Interviewer: The binder covers a helical face, rich in aromatic side chains, on a Mnd1 family protein from Rhodobacterales, possibly just one domain of it.

The target sequence is: MSEREQYIEKAKARIEQWNADIDKMKAKVKEAEAGAKIEYQKQLDEMRSKRDEAEAKLKEVRESSDDAWDDMKKGFDKAWDSISDAFNSAFSRFK

The starting design, a 76-residue minibinder, is: SEEDRRRILAESREIFEEAWEDALESGGRDVEAIVAEMERRMRAVFEGYGVPEEVIREMLEAARREFRRLVARYVQ

A model of the two together, with the target as the first chain:
């Protein structure tokens, strides 16, 4: 699975979780007393905003190329190799 | 032990990867907060295994440097 496809899968799961949480919050708003309703409605609006941002980002990623994401994975792997080398070198000096 | 060394690296890699994913999703916003959280989590791992402070410092310095390099190259 490409890095782009892995990101898409994670984003889809996060959106599904937010939709479930939004449904729960809608029920809280429906049954709330007036004061609590204001706070729950504010939370609901924030949840919807986050969900909308995630959907917009997911669309951008789906329209991007696998080559760009593959290059980024190579950059990440090289960065981790550098960090790992630094750790192993320091660790061997302080046995 | 060698097993401890391997576990430390595996746990640290996961922390580094999660920080990188956060930076990608935020478009490079809150980089300083992401770096601070990454360093805090990595330090907790190293201290849990009794890693010497100088080793911790060198690892965190390398992680911070490489993280900022990735952000500069791919997120800006």
């Amino acid at each position: 699975m490409s890095e782009r496809e892995q990101y898409i899968e994670k984003a889809k799961a996060r959106i599904e979780q937010w939709n479930a949480d939004i449904d729960k919050m809608k029920a809280k708003v429906k049954e709330a007393e007036a004061g609590a309703k204001i706070e729950y409605q504010k939370q609901l609006d924030e949840m919807r905003s986050k969900r909308d941002e995630a959907e917009a980002k997911l669309k951008e990623v789906r329209e991007s190329s696998d080559d760009a994401w593959d290059d980024m994975k190579k950059g990440f792997d090289k960065a981790w190799d550098s960090i790992s080398d630094a750790f192993n070198s320091a660790f061997s000096r302080f046995k | 032990s060698e097993e401890d060394r391997r576990r430390i690296l595996a746990e640290s890699r996961e922390i580094f990867e999660e920080a990188w994913e956060d930076a990608l999703e935020s478009g490079g916003r809150d980089v300083e907060a992401i770096v601070a959280e990454m360093e805090r989590r990595m330090r907790a791992v190293f201290e849990g295994y009794g890693v010497p402070e100088e080793v911790i410092r060198e690892m965190l310095e390398a992680a911070r440097r490489e993280f900022r390099r990735l952000v500069a190259r791919y997120v800006q």

How do the two meet?

Designer: The binder's first and third helices lie along a greasy strip formed by target M72, F76, W80, I83, F87, F91 and F94, with salt bridges at the margins. Every structure and binding effect discussed here is computed, not measured.

Interviewer: The first trial is A62S. Binder A62, in helix 3, rests against target I83. True or false: the mutant is predicted to bind less well than the starting design.

Designer: False, it is predicted to bind about as well. Serine only grazes target S82, I83 and A86, so swapping one small residue for another seems to matter little. The starting design remains the current lead.

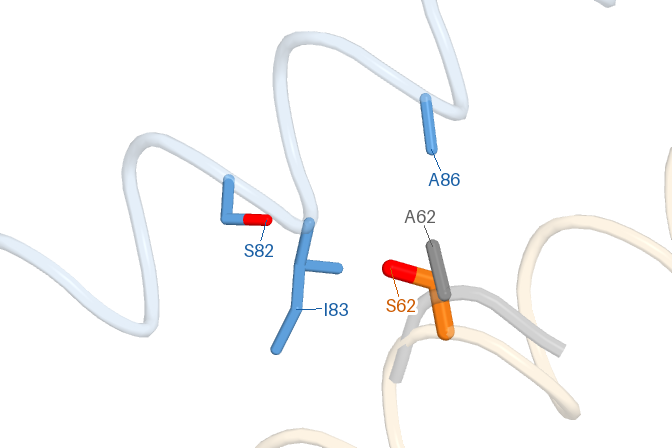
A62S near target S82, I83 and A86, with the old side chain gray, the new one orange and target residues blue, as in all close-ups. Dashes in these pictures mark polar contacts in a single prediction; some don't hold up in repeat predictions, and the text doesn't count them.

Interviewer: In helix 1, binder E25 forms a salt bridge with target R14. Is E25L expected to bind less or more avidly?

Designer: More avidly in the prediction, and it becomes the current lead. Leucine packs against target R14, W18 and A54. Binder D22 takes over the bridge to R14, while binder E21 and L24 reach target Y7. The likely gain is nonpolar burial without leaving the arginine unpaired.

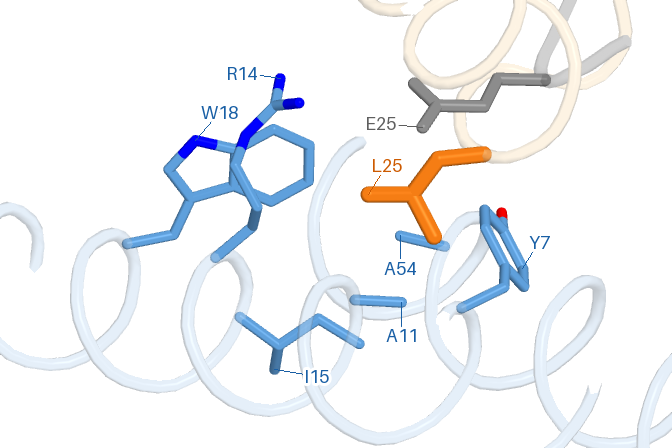
E25L with target Y7, A11, R14, I15, W18 and A54.

Interviewer: Its neighbor S26 has no lasting contact with the target. Could S26W give a tighter predicted hold?

Designer: Yes, a tighter one, so the current lead now carries E25L/S26W. Tryptophan lies against target W18, K50 and A54, and binder L25 trades target W18 for I15. The broad ring probably covers surface that serine is too short to reach.

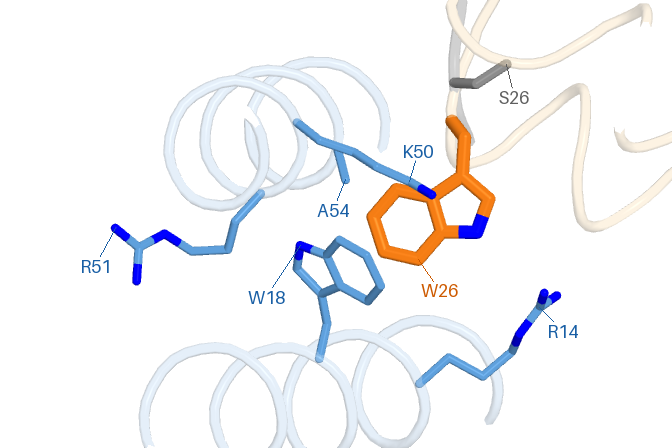
S26W with target R14, W18, K50, R51 and A54.

Interviewer: Binder L25 now touches target A11, R14, I15 and A54, and its backbone hydrogen-bonds to target Y7. True or false: L25D weakens predicted binding.

Designer: True, by a wide margin, so leucine stays. Aspartate hydrogen-bonds to target Y7 and pairs with R14, but the packing disappears, as does binder D22's bridge to that arginine. Polar bonds apparently cannot replace the nonpolar contact here.

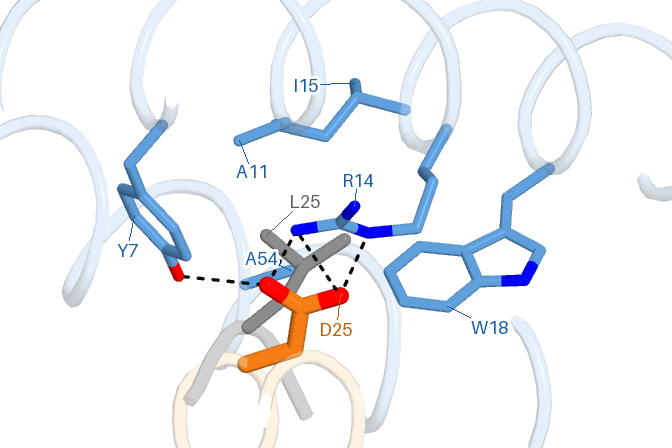
L25D with target Y7, A11, R14, I15, W18 and A54.

Interviewer: Binder E21 leans on target Y7 and makes a salt bridge with target K10. Does E21S bind less or more avidly in the model?

Designer: Less avidly, and the mutation is dropped. Serine loses both interactions and merely brushes target Y7 and R14. Removing a negative charge beside the target's K10 and R14 may be the cost.

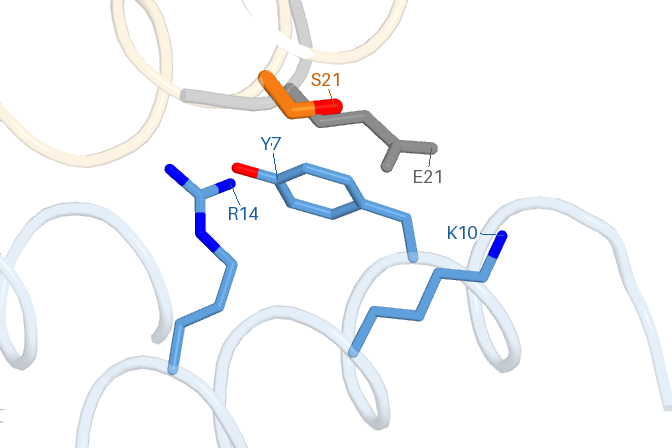
E21S with target Y7, K10 and R14.

Interviewer: In helix 3, binder R65 only skims target S82. Could R65E tighten the computed hold?

Designer: No, it stays similar, and the current lead stands. Glutamate finds no steady partner. Hydrogen bonds from binder R29 to target S49 and binder E66 to target S82 also vanish, with little apparent cost. Position 65 seems too peripheral for its charge to count.

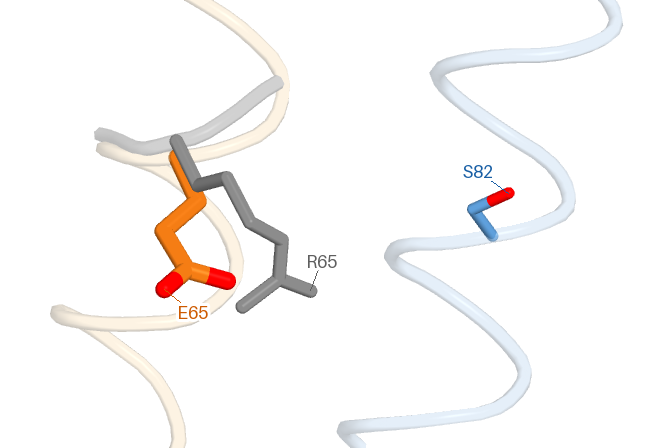
R65E beside target S82.

Interviewer: Take L25F, replacing the leucine that sits against target A11, R14, I15 and A54. True or false: the binder is no longer predicted to bind as well.

Designer: False, predicted binding improves, making E25F/S26W the current lead. Phenylalanine keeps those partners and the backbone bond to target Y7. Elsewhere, binder L24 gains target W69, and binder Y74 trades a hydrogen bond with target D71 for a backbone-mediated one with target K57. The larger ring plausibly fills the same site more completely.

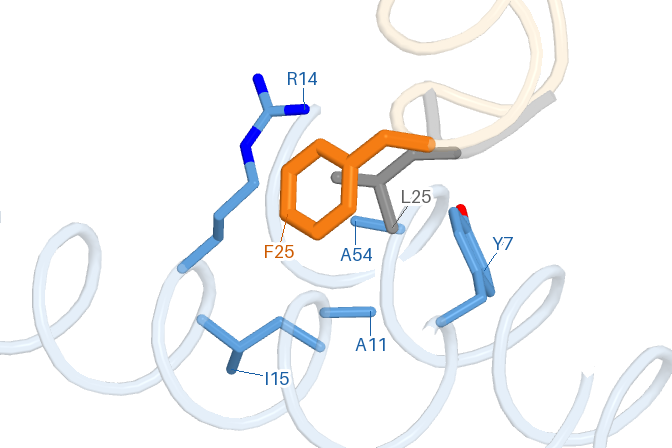
L25F with target Y7, A11, R14, I15 and A54.

Interviewer: Binder L24 nestles among target Y7, W69 and M72. Should we expect L24V to bind less or more avidly?

Designer: Less avidly, by the prediction, so it isn't kept. Of those partners, valine retains only Y7. Being shorter, it probably cannot span the site, and it is also less comfortable in a helix.

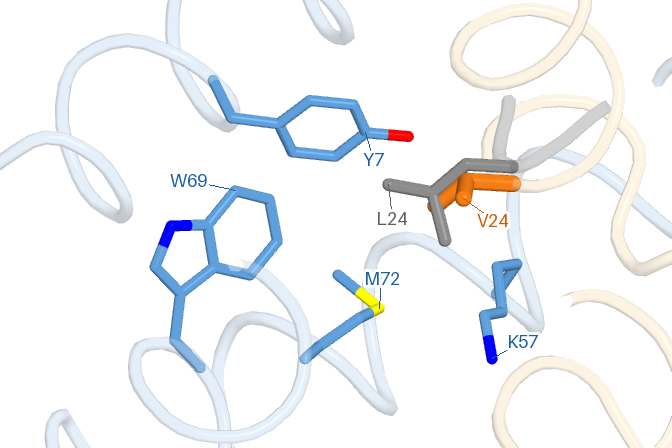
L24V with target Y7, K57, W69 and M72.

Interviewer: Binder R13, in helix 1, pairs with target D77 and lies against target W80. Could R13M strengthen the modelled grip?

Designer: No, the modelled grip is much the same, and arginine stays. Methionine gives up the salt bridge but packs against target F76 and W80. Either that compensates or the bridge contributes little.

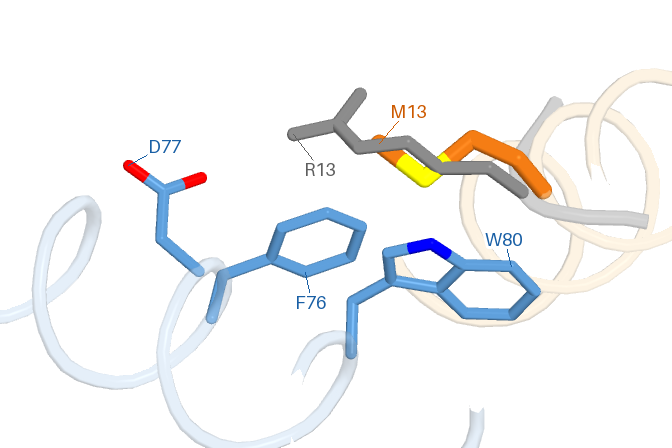
R13M with target F76, D77 and W80.

Interviewer: L24N again replaces the leucine touching target Y7, W69 and M72. True or false: predicted binding falls below the current lead's.

Designer: True, so leucine remains. Asparagine makes only glancing contact with target Y7, K57 and M72. It is near leucine in size, but a polar amide likely suits these aromatic and methionine neighbors poorly.

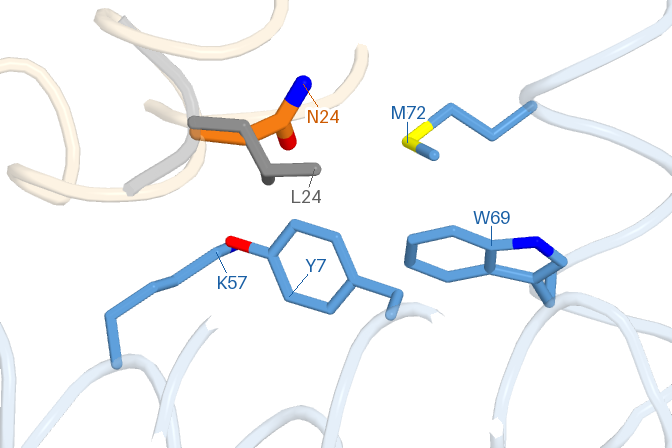
L24N with target Y7, K57, W69 and M72.

Interviewer: E21D shortens the binder side chain that bridges to target K10. Is predicted binding less or more avid?

Designer: About equally avid, leaving the current lead unchanged. Aspartate only just reaches target K10 and R14, and binder F25 loses its backbone bond to target Y7. Since serine does worse and aspartate doesn't, a nearby negative charge may matter more than that particular salt bridge.

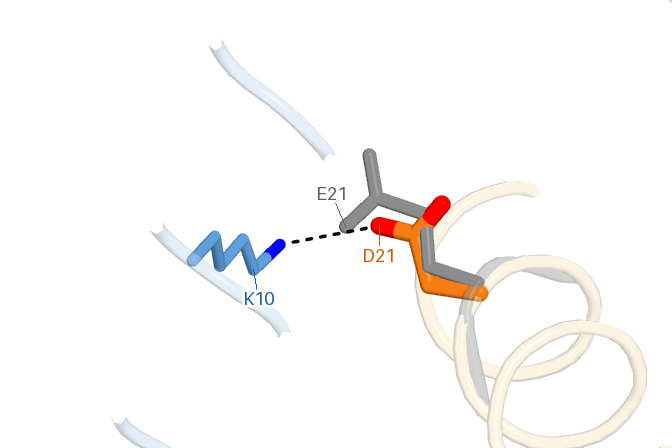
E21D beside target K10.

Interviewer: F25A removes the binder ring lying against target A11, R14, I15 and A54. Could that give a firmer hold in the model?

Designer: No, the predicted hold is far looser, and phenylalanine stays. Alanine scarcely touches target A54. Binder L24 also loses target W69, and binder R29 loses target E46 and S49. Bulk at position 25 seems to seat this whole region.

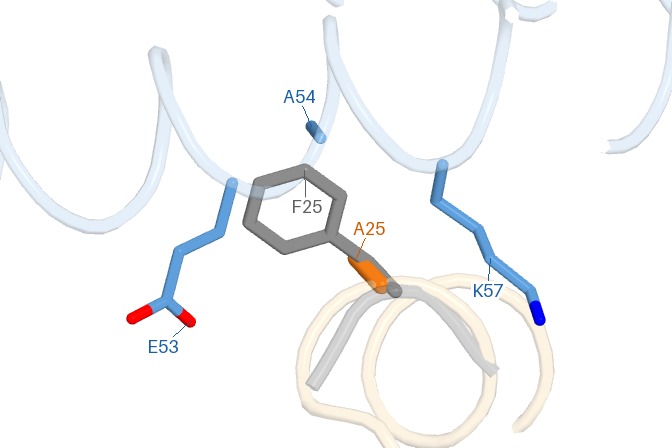
F25A with target E53, A54 and K57, the old binder laid onto the new pose.

Interviewer: S1, at the binder's N-terminus, just brushes target F91. True or false: S1A lowers the expected affinity.

Designer: False, the expected affinity is about level, and the current lead stands. Alanine makes no persistent contact, so this end probably contributes little either way.

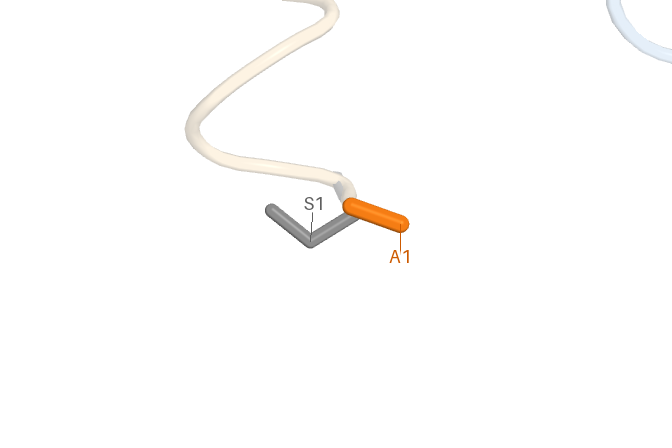
S1A, with no target residue close enough to be drawn.

Interviewer: Binder V55, in helix 3, packs against target F87, A90, F91 and F94. Is V55I computed to bind less or more avidly?

Designer: Neither, the prediction is similar, and valine stays. Isoleucine keeps only target A90 and F94. Meanwhile binder I8 moves from target F87 to F91, and binder S12 and F46 pick up F87. The extra carbon appears to redistribute packing without improving it.

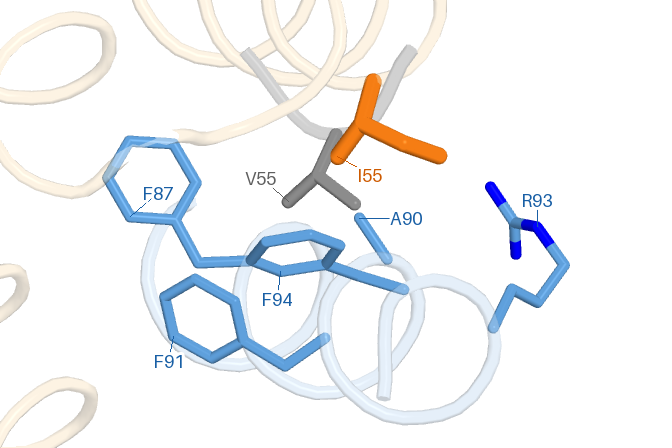
V55I with target F87, A90, F91, R93 and F94.

Interviewer: L24F puts a ring where the binder's leucine meets target Y7, W69 and M72. Could it tighten the predicted hold?

Designer: No, the predicted hold is much looser, so it is set aside. The ring keeps target M72 but meets K57 and V61 in place of Y7 and W69, and binder F25 loses its backbone bond to Y7. Phenylalanine is probably the wrong shape for leucine's niche, so being hydrophobic isn't enough.

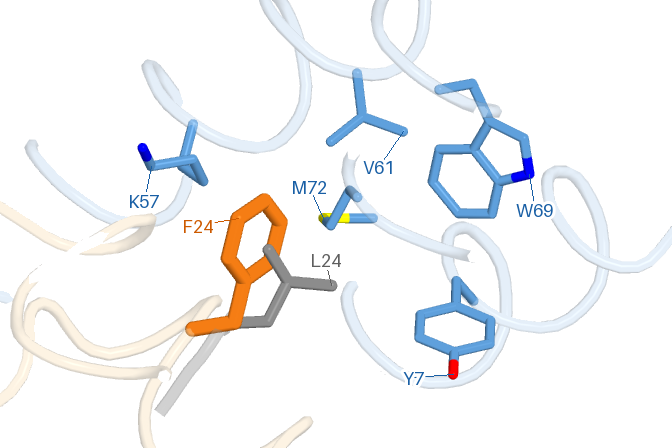
L24F with target Y7, K57, V61, W69 and M72.

Interviewer: R13I replaces the binder arginine that contacts target D77 and W80. True or false: it is predicted to bind less well than the current lead.

Designer: False, predicted binding is comparable, and the mutation isn't adopted. Isoleucine touches only target W80, while neighboring contacts shuffle around target F87 and F91. With no gain on F76 to compensate, this suggests the D77 bridge is dispensable.

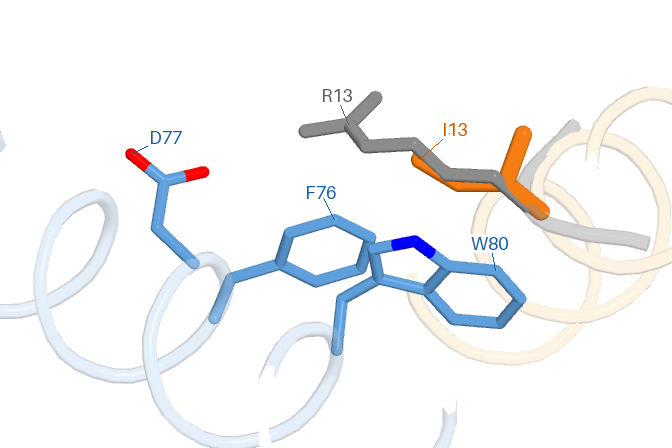
R13I with target F76, D77 and W80.

Interviewer: R13K keeps the positive charge of that arginine, the partner of target D77 and W80. Less or more avid in the prediction?

Designer: About equally avid, so arginine remains. Lysine lies against target W80 without bridging to D77. Every residue tried here keeps the W80 contact, which may be all the position needs.

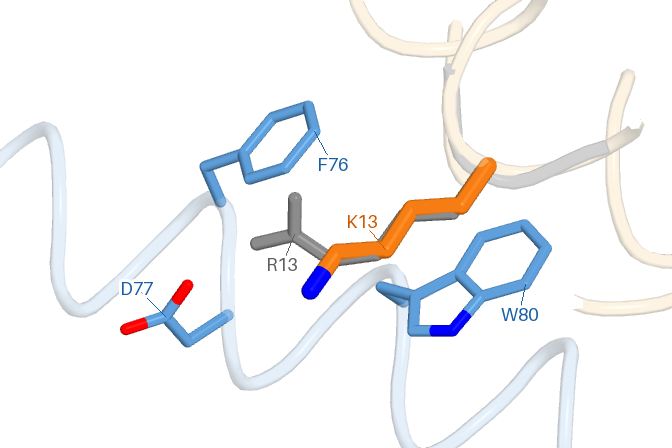
R13K with target F76, D77 and W80.

Interviewer: Which design is best overall?

Designer: The one carrying E25F/S26W, predicted to bind far better than the start, with a confidently modelled interface.

Its sequence is: SEEDRRRILAESREIFEEAWEDALFWGGRDVEAIVAEMERRMRAVFEGYGVPEEVIREMLEAARREFRRLVARYVQ

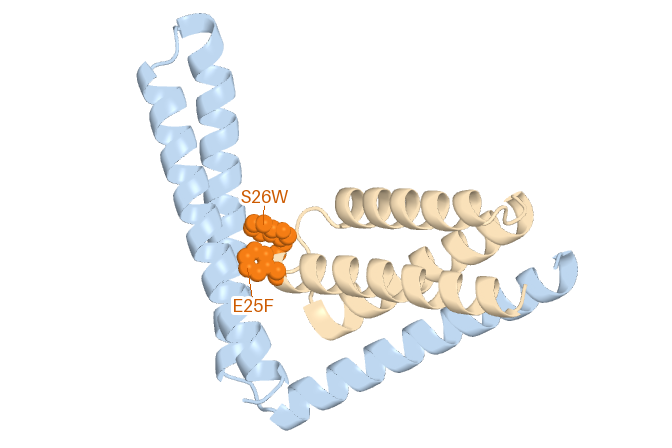
The final complex, with the target pale blue, the binder pale orange and side chains that differ from the start as orange spheres.

Interviewer: What does this target want from a binder?

Designer: The predictions favor covering the greasy strip and extending nonpolar contact onto the patch around target A11, I15, W18 and A54. Binder L9, F16, W20, V55, M59 and L70 cover the strip, though only V55 is varied, so their importance is inferred from the structures.

On the patch, the predictions favor a large hydrophobic residue at binder position 25, phenylalanine over leucine, and tryptophan over serine at 26. Position 24 does best with leucine, fitted among target Y7, W69 and M72, and position 21 with an acidic residue near target K10 and R14. Binder positions 1, 13, 55, 62 and 65 tolerate the mutations tried, without gain.

The predictions argue against a tiny or acidic residue at 25, even one offering a salt bridge, against a shorter, polar or aromatic replacement at 24, and against losing the negative charge at 21.